Reshaping an antibody against ribosome hibernation promoting factor

Our target is ribosome hibernation promoting factor from Planctomycetota, and this is its sequence: MQLTVKSRHVEVPEEIRKYAETKASKLPRFLDRISAIEFVLDQESDLWTAELIVKVDRASDFVAKETGPDRYALIDSIVEKVERQLIRHKEKVKDHHPRQNH

We start from this antibody Fv, with each chain numbered sequentially: VH: QVQLQQSGPELVKPGASVKISCKASGYTFTDYEMNWVKQRPGQGLEWIGRIIPLFGTANYSEKFKGKATLTADKSSSTAYMHLSSLTSVDSAVYFCARKPFKIKPEDDSDYWGQGTSVTVSS VL: DILLTQSPAILSVSPGERVSLSCRASQSVILALHWYQQRTNGSPRPLIKYASQLDSGIPSRFSGSGSGTDFTLNINSVESEDIADYFCQQDFSRTLTFGAGTKLELK

A model of the two together, with the target as the first chain:
Amino acid sequence: MQLTVKSRHVEVPEEIRKYAETKASKLPRFLDRISAIEFVLDQESDLWTAELIVKVDRASDFVAKETGPDRYALIDSIVEKVERQLIRHKEKVKDHHPRQNH
Amino acid sequence: QVQLQQSGPELVKPGASVKISCKASGYTFTDYEMNWVKQRPGQGLEWIGRIIPLFGTANYSEKFKGKATLTADKSSSTAYMHLSSLTSVDSAVYFCARKPFKIKPEDDSDYWGQGTSVTVSS
Amino acid sequence: DILLTQSPAILSVSPGERVSLSCRASQSVILALHWYQQRTNGSPRPLIKYASQLDSGIPSRFSGSGSGTDFTLNINSVESEDIADYFCQQDFSRTLTFGAGTKLELK
């Protein structure tokens, strides 16, 4: 499993990278087949855009994206959004037929 | 005012089973995971496993698979650990310990129960 | 499993001394390293979370530092109430592990 933090336009400060990695470190405990976790953090004017992409073997990616002025709050928010998606996915796998009313 | 209240001491014979309870109060039970930890006298801490009450799912240390079963009752805010086929090596103090499950919990502090002593006597 | 090695195993100090307790991980846990205090016959008490964040209600004489594989718990000026065992714990992996502990005692 690979965990990266990158930016298309700026250097990512070490403190921000460690924060993002630490917050994302809990995501694999919900799903064994995660192959990569990618943060993309960019700045335009006074606002930051953060994107979190969780790649899973033989499944669709889990993605969250958000814009705001505070990098730490953005990282918290997008990790939480992906966390909810992974939890929901785990429920579907546990329930082999998720469309049934049981 | 967060509190984890564990059930009382158990004195049992080899081959028996016990069920230890951990009643939580003072916080939103489903926002946290519940971990279970074993401590034999004069020894360190061993992680047994965790349960995520929101979904009722558990993860176990390999050593404790088949020995421990973790459950939770959301309506009573209580976590349970069932230990089966007890032998002398299972004599220990067992703790429940809350850890944050959600990224942004109301309180990100861990809390530990008071411990439950299990004594397996021959 | 990620092995946590604590040193020293026992540390004897005088009141008012500064102490440093070491925890080393067998592989990087980034910042997912936490410190606990356990007094005789007591439950573990959280001290430091995520390497350096002081837990609520913990005296400011406690501090933590480190990342990756090397971590330190500091007590700026030891008090008699600080006599206890100190454990590090990682939750980076799905399997939580604890160090064997450092026993802090007064001379």

Every structure and binding outcome here is a prediction, with no experimental measurement behind it.

We begin with light Arg94→Lys, in CDR-L3. Of the two, the starting design and this variant, the better predicted binder is the variant. The arginine touches target Pro28 and Arg29 and forms a salt bridge with target Asp32. Lysine keeps just the Asp32 interaction, while heavy Arg50 gains a hydrogen bond to the backbone of target Arg29. A positive charge seems to be enough here, though the contacts don't make clear why lysine comes out ahead. This variant becomes our baseline, the best design so far.

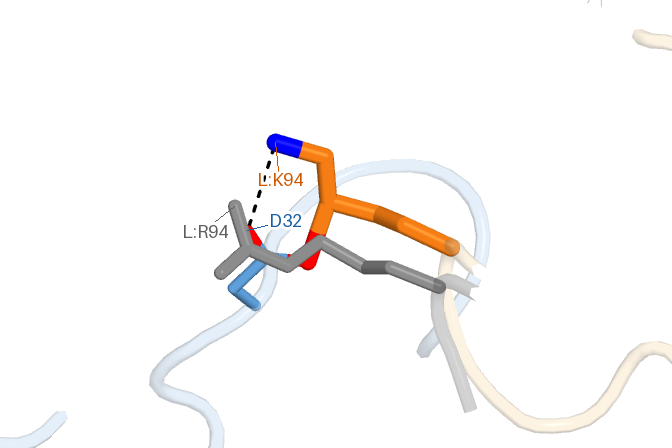
Light Arg94→Lys beside target Asp32, with the old binder laid onto the new pose, the old side chain in gray, the new in orange and the target in blue. Only one of the repeated predictions is pictured each time, with dashes for its possible hydrogen bonds; the text counts only contacts that most of the models share.

Next door, we try light Ser93→Leu. Here's the takeaway: predicted binding improves. Serine has no consistent contact with the target. Leucine settles against target Met1, Ser25 and Pro28, and its backbone hydrogen-bonds to target Arg29. That arginine also gains a salt bridge with heavy Glu33, although it loses hydrogen bonds to heavy Arg50 and Pro100. The likely benefit is that a hydrophobic side chain now covers a largely nonpolar patch. We carry Leu93 forward.

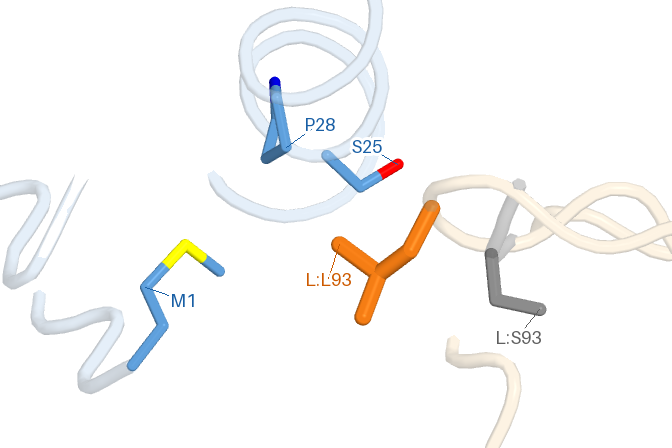
Light Ser93→Leu with target Met1, Ser25 and Pro28, the old binder laid onto the new pose.

The third round pairs heavy Phe101→His/light Leu93→Trp. Following these changes, the modelled complex shows impaired binding. Tryptophan keeps leucine's partners and reaches further, to target Leu3 and Ile37. But in CDR-H3, histidine gives up phenylalanine's contact with target Phe30 and only grazes target Glu83, while heavy Ile103 loses its hold on target Lys26 and Glu83. Losing the aromatic pairing may be costly, or the bulky tryptophan may displace the binder. We can't separate the two, and we keep neither.

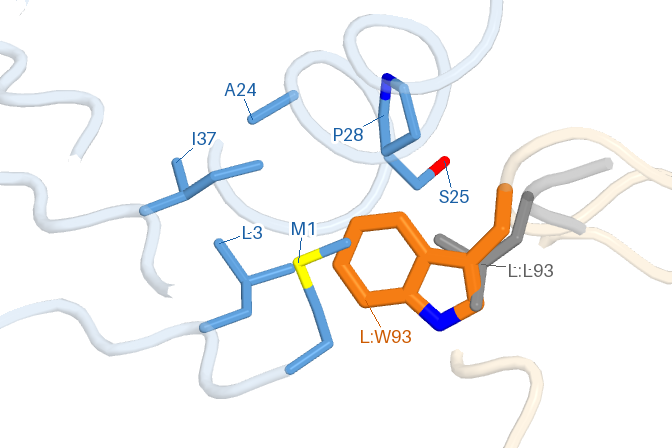
Light Leu93→Trp among target Met1, Leu3, Ala24, Ser25, Pro28 and Ile37.

Now we move to CDR-H2, with heavy Leu54→Gln. Predicted affinity stands about level with that of the baseline. Leucine rests on target Ile87, whereas glutamine finds no lasting partner. The pose shifts, too: the salt bridge from heavy Glu33 to target Arg29 goes, and heavy Ile103 picks up contacts with target Lys26 and Leu27. Gains and losses may simply cancel. Leu54 stays.

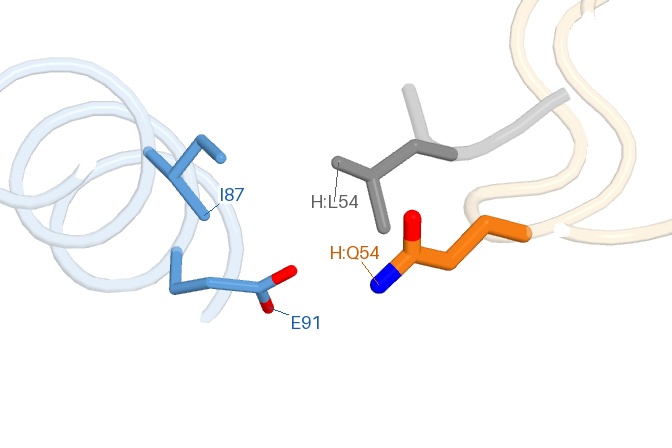
Heavy Leu54→Gln near target Ile87 and Glu91.

With light Ile30→Val installed in CDR-L1, the antibody is expected to be a superior binder. Both side chains lie against Lys18 and Glu21 on a target helix, so the contacts don't explain the gain. Valine is isoleucine shortened by one carbon, and perhaps it sits more comfortably against those long, charged side chains. Val30 joins the baseline.

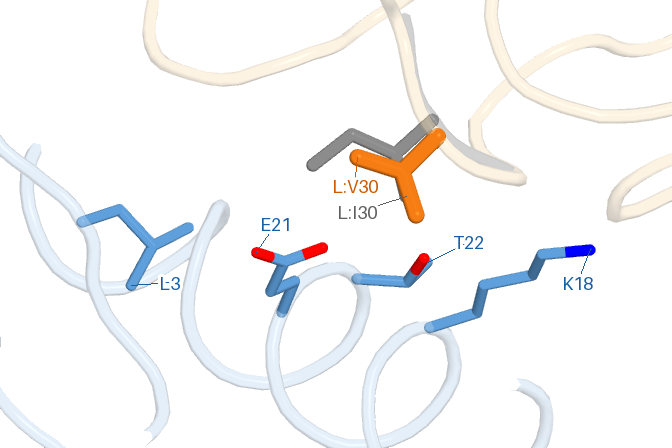
Light Ile30→Val with target Leu3, Lys18, Glu21 and Thr22.

The next variant, heavy Ile52→Phe, is likely to bind about as well as the baseline. Isoleucine in this CDR-H2 position touches target Arg29. The aromatic ring does so too and adds target Phe30, but heavy Leu54 comes away from target Ile87. It looks like one hydrophobic contact traded for another, and we stay with Ile52.

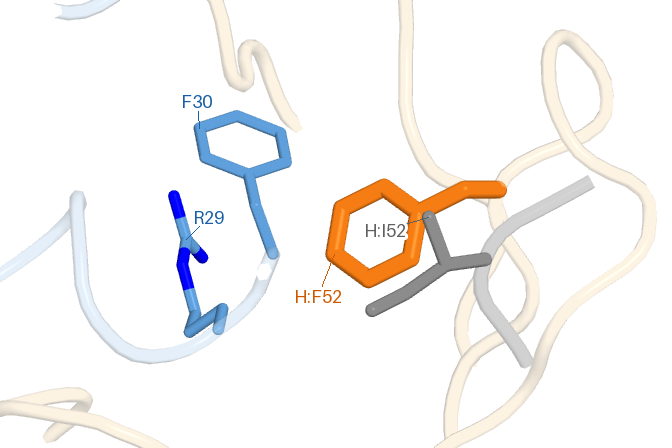
Heavy Ile52→Phe beside target Arg29 and Phe30.

Round seven is light Lys94→Arg, which restores the original residue. Between the baseline and this variant, the prediction favors neither. Lysine touches target Pro28 and makes its salt bridge to target Asp32. Arginine instead hydrogen-bonds to the backbone of target Pro28, Leu31, Asp32 and Ile34, to no net advantage. Remember that lysine won the first round, before light positions 93 and 30 had changed. Its edge apparently depends on the surroundings. We keep Lys94.

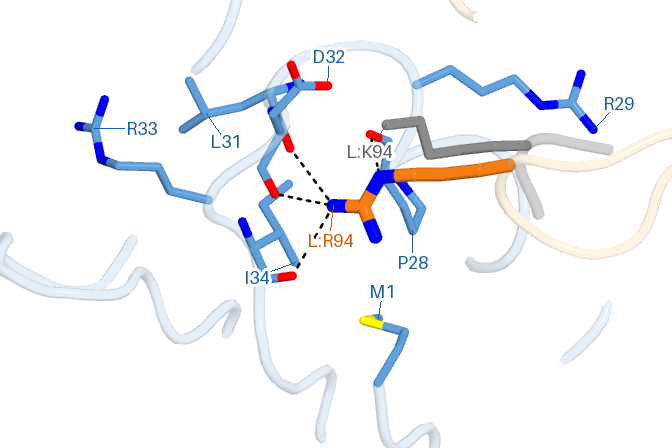
Light Lys94→Arg by target Met1, Pro28, Arg29, Leu31, Asp32, Arg33 and Ile34.

Then comes light Leu93→Asn, and the upshot is that computed binding deteriorates. Asparagine retains the backbone hydrogen bond to target Arg29, but loses leucine's packing against target Met1, Ser25 and Pro28. Since asparagine is close to leucine in size, and polar serine also trailed leucine, we can infer that this patch prefers a nonpolar partner. Leu93 remains.

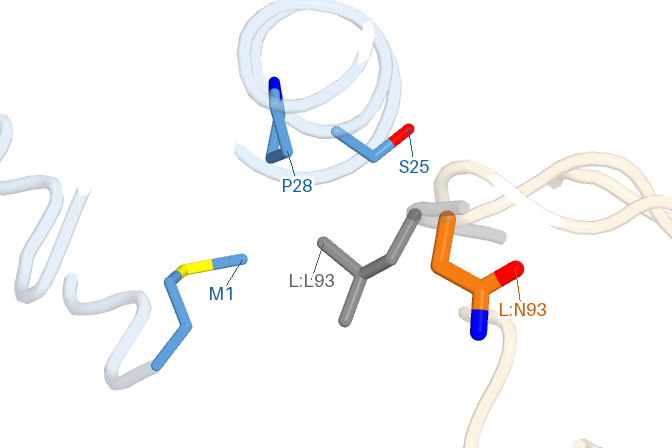
Light Leu93→Asn facing target Met1, Ser25 and Pro28.

Back in CDR-H3, we take heavy Ile103→Ser/Lys104→Ser. After this pair, the complex is predicted to show improved binding. Isoleucine lay against target Lys26, Val79 and Glu83, with a backbone hydrogen bond to Glu83. Ser103 keeps that bond, adds a side-chain bond to the same glutamate, and engages target Lys23 through its backbone. At 104, lysine's contact with target Asp76 and salt bridge to target Glu80 give way to a serine hydrogen bond with Glu80. Meanwhile, light Asp91 gains a salt bridge to target Lys26.

Smaller side chains may let the loop nestle among these charged helical residues and leave Lys26 free to pair. Neither serine can take the credit alone, and both go into the baseline.

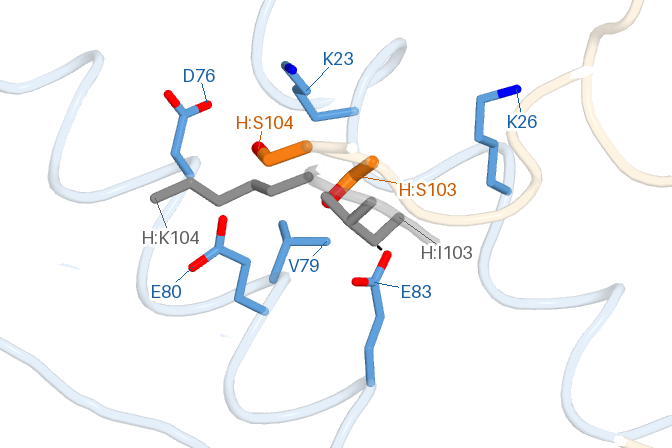
Heavy Ile103→Ser/Lys104→Ser with target Lys23, Lys26, Asp76, Val79, Glu80 and Glu83.

We return to CDR-L1 for light Val30→Tyr. Modelled affinity falls below that of the baseline. Valine touches both target Lys18 and Glu21, but tyrosine keeps only Glu21, and the salt bridge between light Asp91 and target Lys26 disappears. Valine has now beaten both isoleucine and tyrosine, which suggests that this spot has little room to spare. We hold on to Val30.

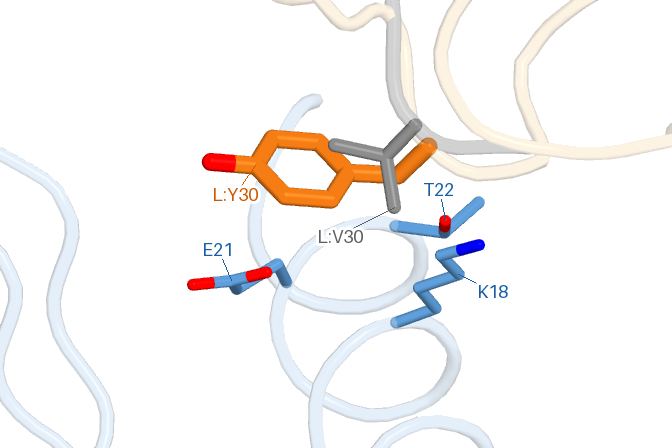
Light Val30→Tyr near target Lys18, Glu21 and Thr22.

With heavy Arg50→Tyr/Lys102→Glu in place, we expect a roughly equivalent binder. In CDR-H2, tyrosine preserves the contact with target Arg29 and removes the closeness of two positive charges. In CDR-H3, however, a lysine that only skimmed the target becomes a glutamate close to target Glu83. We may have relieved one repulsion and created another, though the pair can't establish that. The baseline is unchanged.

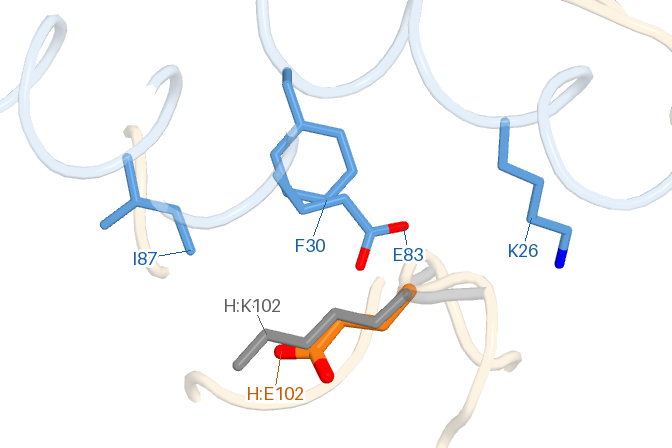
Heavy Lys102→Glu with target Lys26, Phe30, Glu83 and Ile87.

Our next variant, heavy Glu33→Gln/Ile52→Glu, is likely to bind far less avidly than the baseline. Glu33, in CDR-H1, forms a salt bridge with target Arg29, and neutral glutamine hardly reaches that residue. Ile52 also leans on Arg29, while its replacement pairs with target Lys90. Heavy Leu54 and Phe55 lose their contacts with target Ile87 and Phe30, respectively.

So the new salt bridge comes with a disrupted network around Arg29 and the hydrophobic surface beside it. I wouldn't blame the Glu33 bridge alone, since it also vanished in round four without a clear penalty. Both changes are dropped.

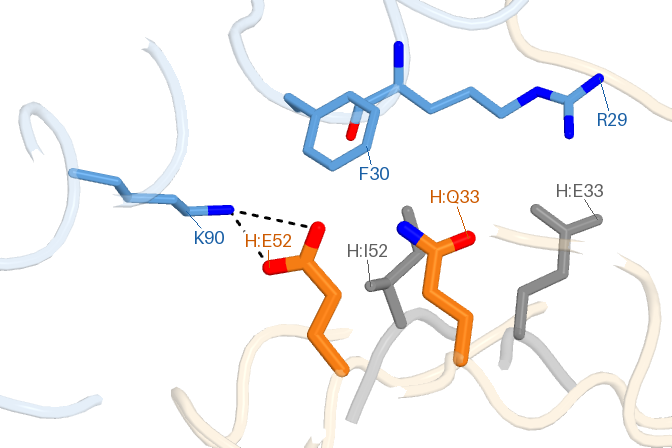
Heavy Glu33→Gln/Ile52→Glu around target Arg29, Phe30 and Lys90.

Staying in CDR-H2, we try heavy Phe55→Leu. Of the baseline and this variant, neither is predicted to be the clearly better binder. Leucine meets the same target residues as phenylalanine: Phe30, Ile87 and Lys90. Hydrophobic coverage seems sufficient here, with or without a ring. We continue with Phe55.

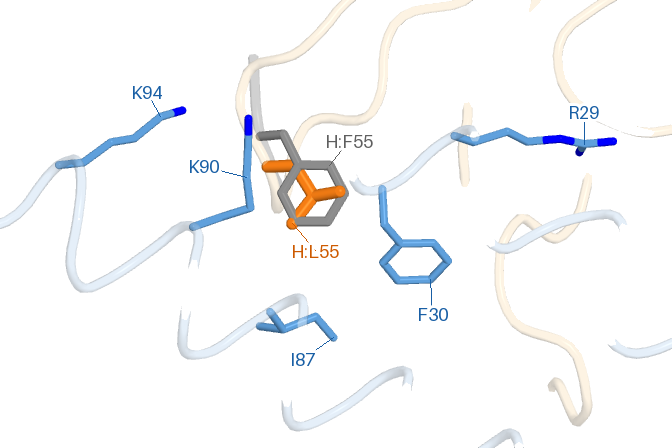
Heavy Phe55→Leu with target Arg29, Phe30, Ile87, Lys90 and Lys94.

For heavy Ser103→Asn, the takeaway is that predicted binding worsens. Asparagine has plenty of partners, hydrogen-bonding to target Lys23 and the backbone of target Asp76, and touching target Val79 and Glu80. But it loses serine's side-chain bond to target Glu83 and backbone bond to Lys23, and light Asp91 again loses its salt bridge to target Lys26. The larger side chain may hold the loop in a less favorable position. Ser103 stays.

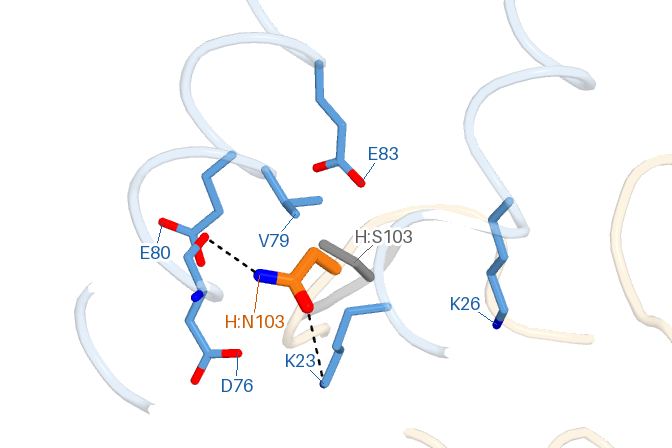
Heavy Ser103→Asn among target Lys23, Lys26, Asp76, Val79, Glu80 and Glu83.

Following heavy Thr57→Ser, the modelled complex shows essentially unchanged binding. This CDR-H2 threonine only brushes target Lys90, and serine makes no persistent contact. There is probably little to lose at the rim of the interface, and we leave Thr57 as it is.

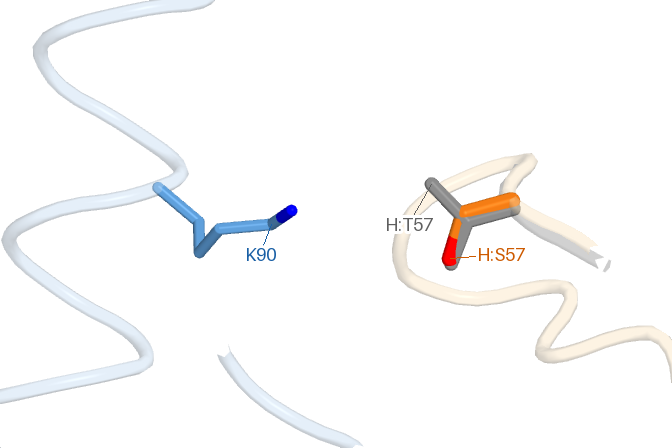
Heavy Thr57→Ser near target Lys90.

Now consider heavy Ser103→Ala/Ser104→Arg. Computed affinity stands roughly even with the baseline's. Alanine has no hydroxyl to offer target Glu83, but keeps the backbone bonds to target Lys23 and Glu83 and touches target Val79. Arginine replaces serine's hydrogen bond to target Glu80 with a salt bridge, and extends to target Ala73, Asp76 and Ser77. Small size at 103 may matter more than the hydroxyl, although arginine could be making up for a loss. We retain the serines.

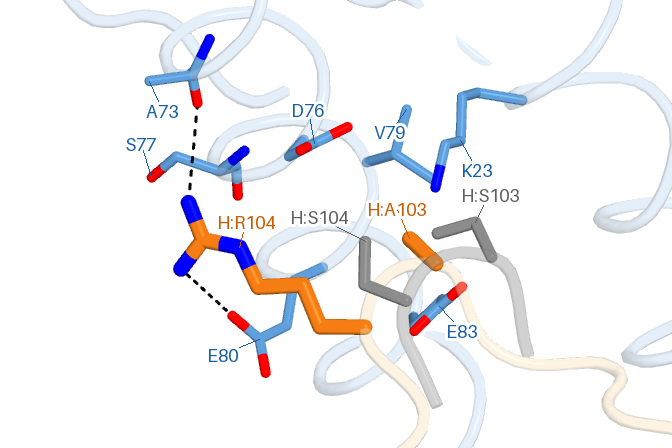
Heavy Ser103→Ala/Ser104→Arg with target Lys23, Ala73, Asp76, Ser77, Val79, Glu80 and Glu83.

With heavy Leu54→Arg installed, the antibody is predicted to be a comparable binder. Arginine preserves leucine's contact with target Ile87 and adds a salt bridge to target Glu91. Such a bridge may earn little if it is exposed to water. With leucine, glutamine and arginine all faring alike, the position looks permissive, and Leu54 stays.

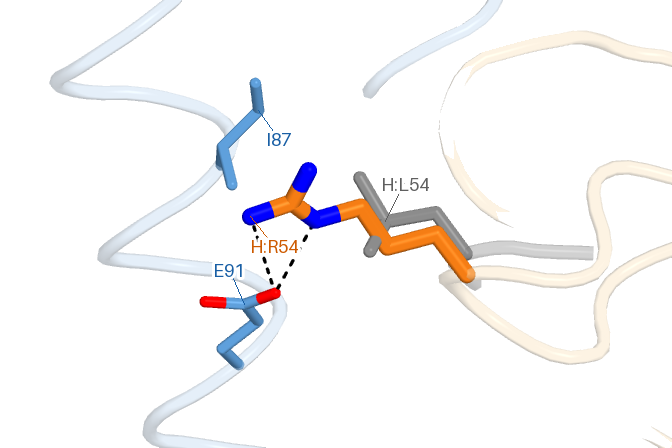
Heavy Leu54→Arg beside target Ile87 and Glu91.

Our best design, then, is the one from round nine, carrying heavy Ile103→Ser/Lys104→Ser and light Ile30→Val/Ser93→Leu/Arg94→Lys. It is predicted to bind far better than the start, with a confidently modelled interface.

Here is its sequence: VH: QVQLQQSGPELVKPGASVKISCKASGYTFTDYEMNWVKQRPGQGLEWIGRIIPLFGTANYSEKFKGKATLTADKSSSTAYMHLSSLTSVDSAVYFCARKPFKSSPEDDSDYWGQGTSVTVSS VL: DILLTQSPAILSVSPGERVSLSCRASQSVVLALHWYQQRTNGSPRPLIKYASQLDSGIPSRFSGSGSGTDFTLNINSVESEDIADYFCQQDFLKTLTFGAGTKLELK

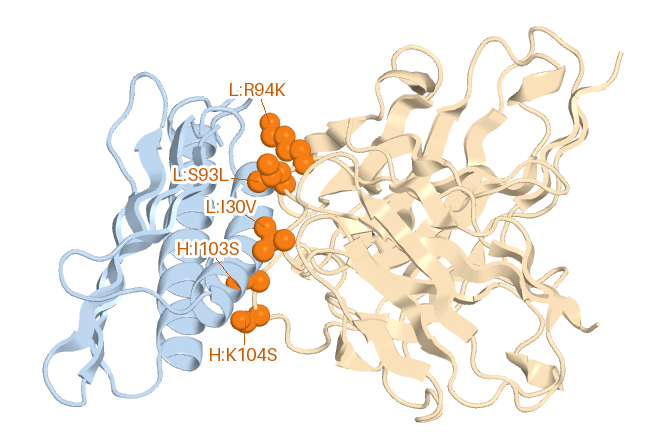
The whole final complex, with the target in pale blue, the binder in pale orange and the side chains that differ from the start as orange spheres.

So what does this target want? On the light chain, the predictions favor leucine at 93 to cover target Met1, Ser25 and Pro28, compact valine at 30 against target Lys18 and Glu21, and a positive residue at 94 near target Asp32. They also tend to favor designs in which light Asp91 pairs with target Lys26.

On the heavy chain, they favor a small residue at 103, whose backbone can bond to target Lys23 and Glu83, alongside serine or arginine at 104 facing target Glu80. The favored designs keep Glu33 and a hydrophobic residue at 52 around target Arg29, with Phe101 and either phenylalanine or leucine at 55 against target Phe30. Heavy 54 and 57 appear more forgiving.

The predictions argue against a small polar residue at light 93, bulk at light 30, asparagine at heavy 103, and the combinations heavy Glu33→Gln/Ile52→Glu and heavy Phe101→His/light Leu93→Trp. Across these rounds, they favor side chains that fit their patch and preserve the surrounding network over those that merely add contacts.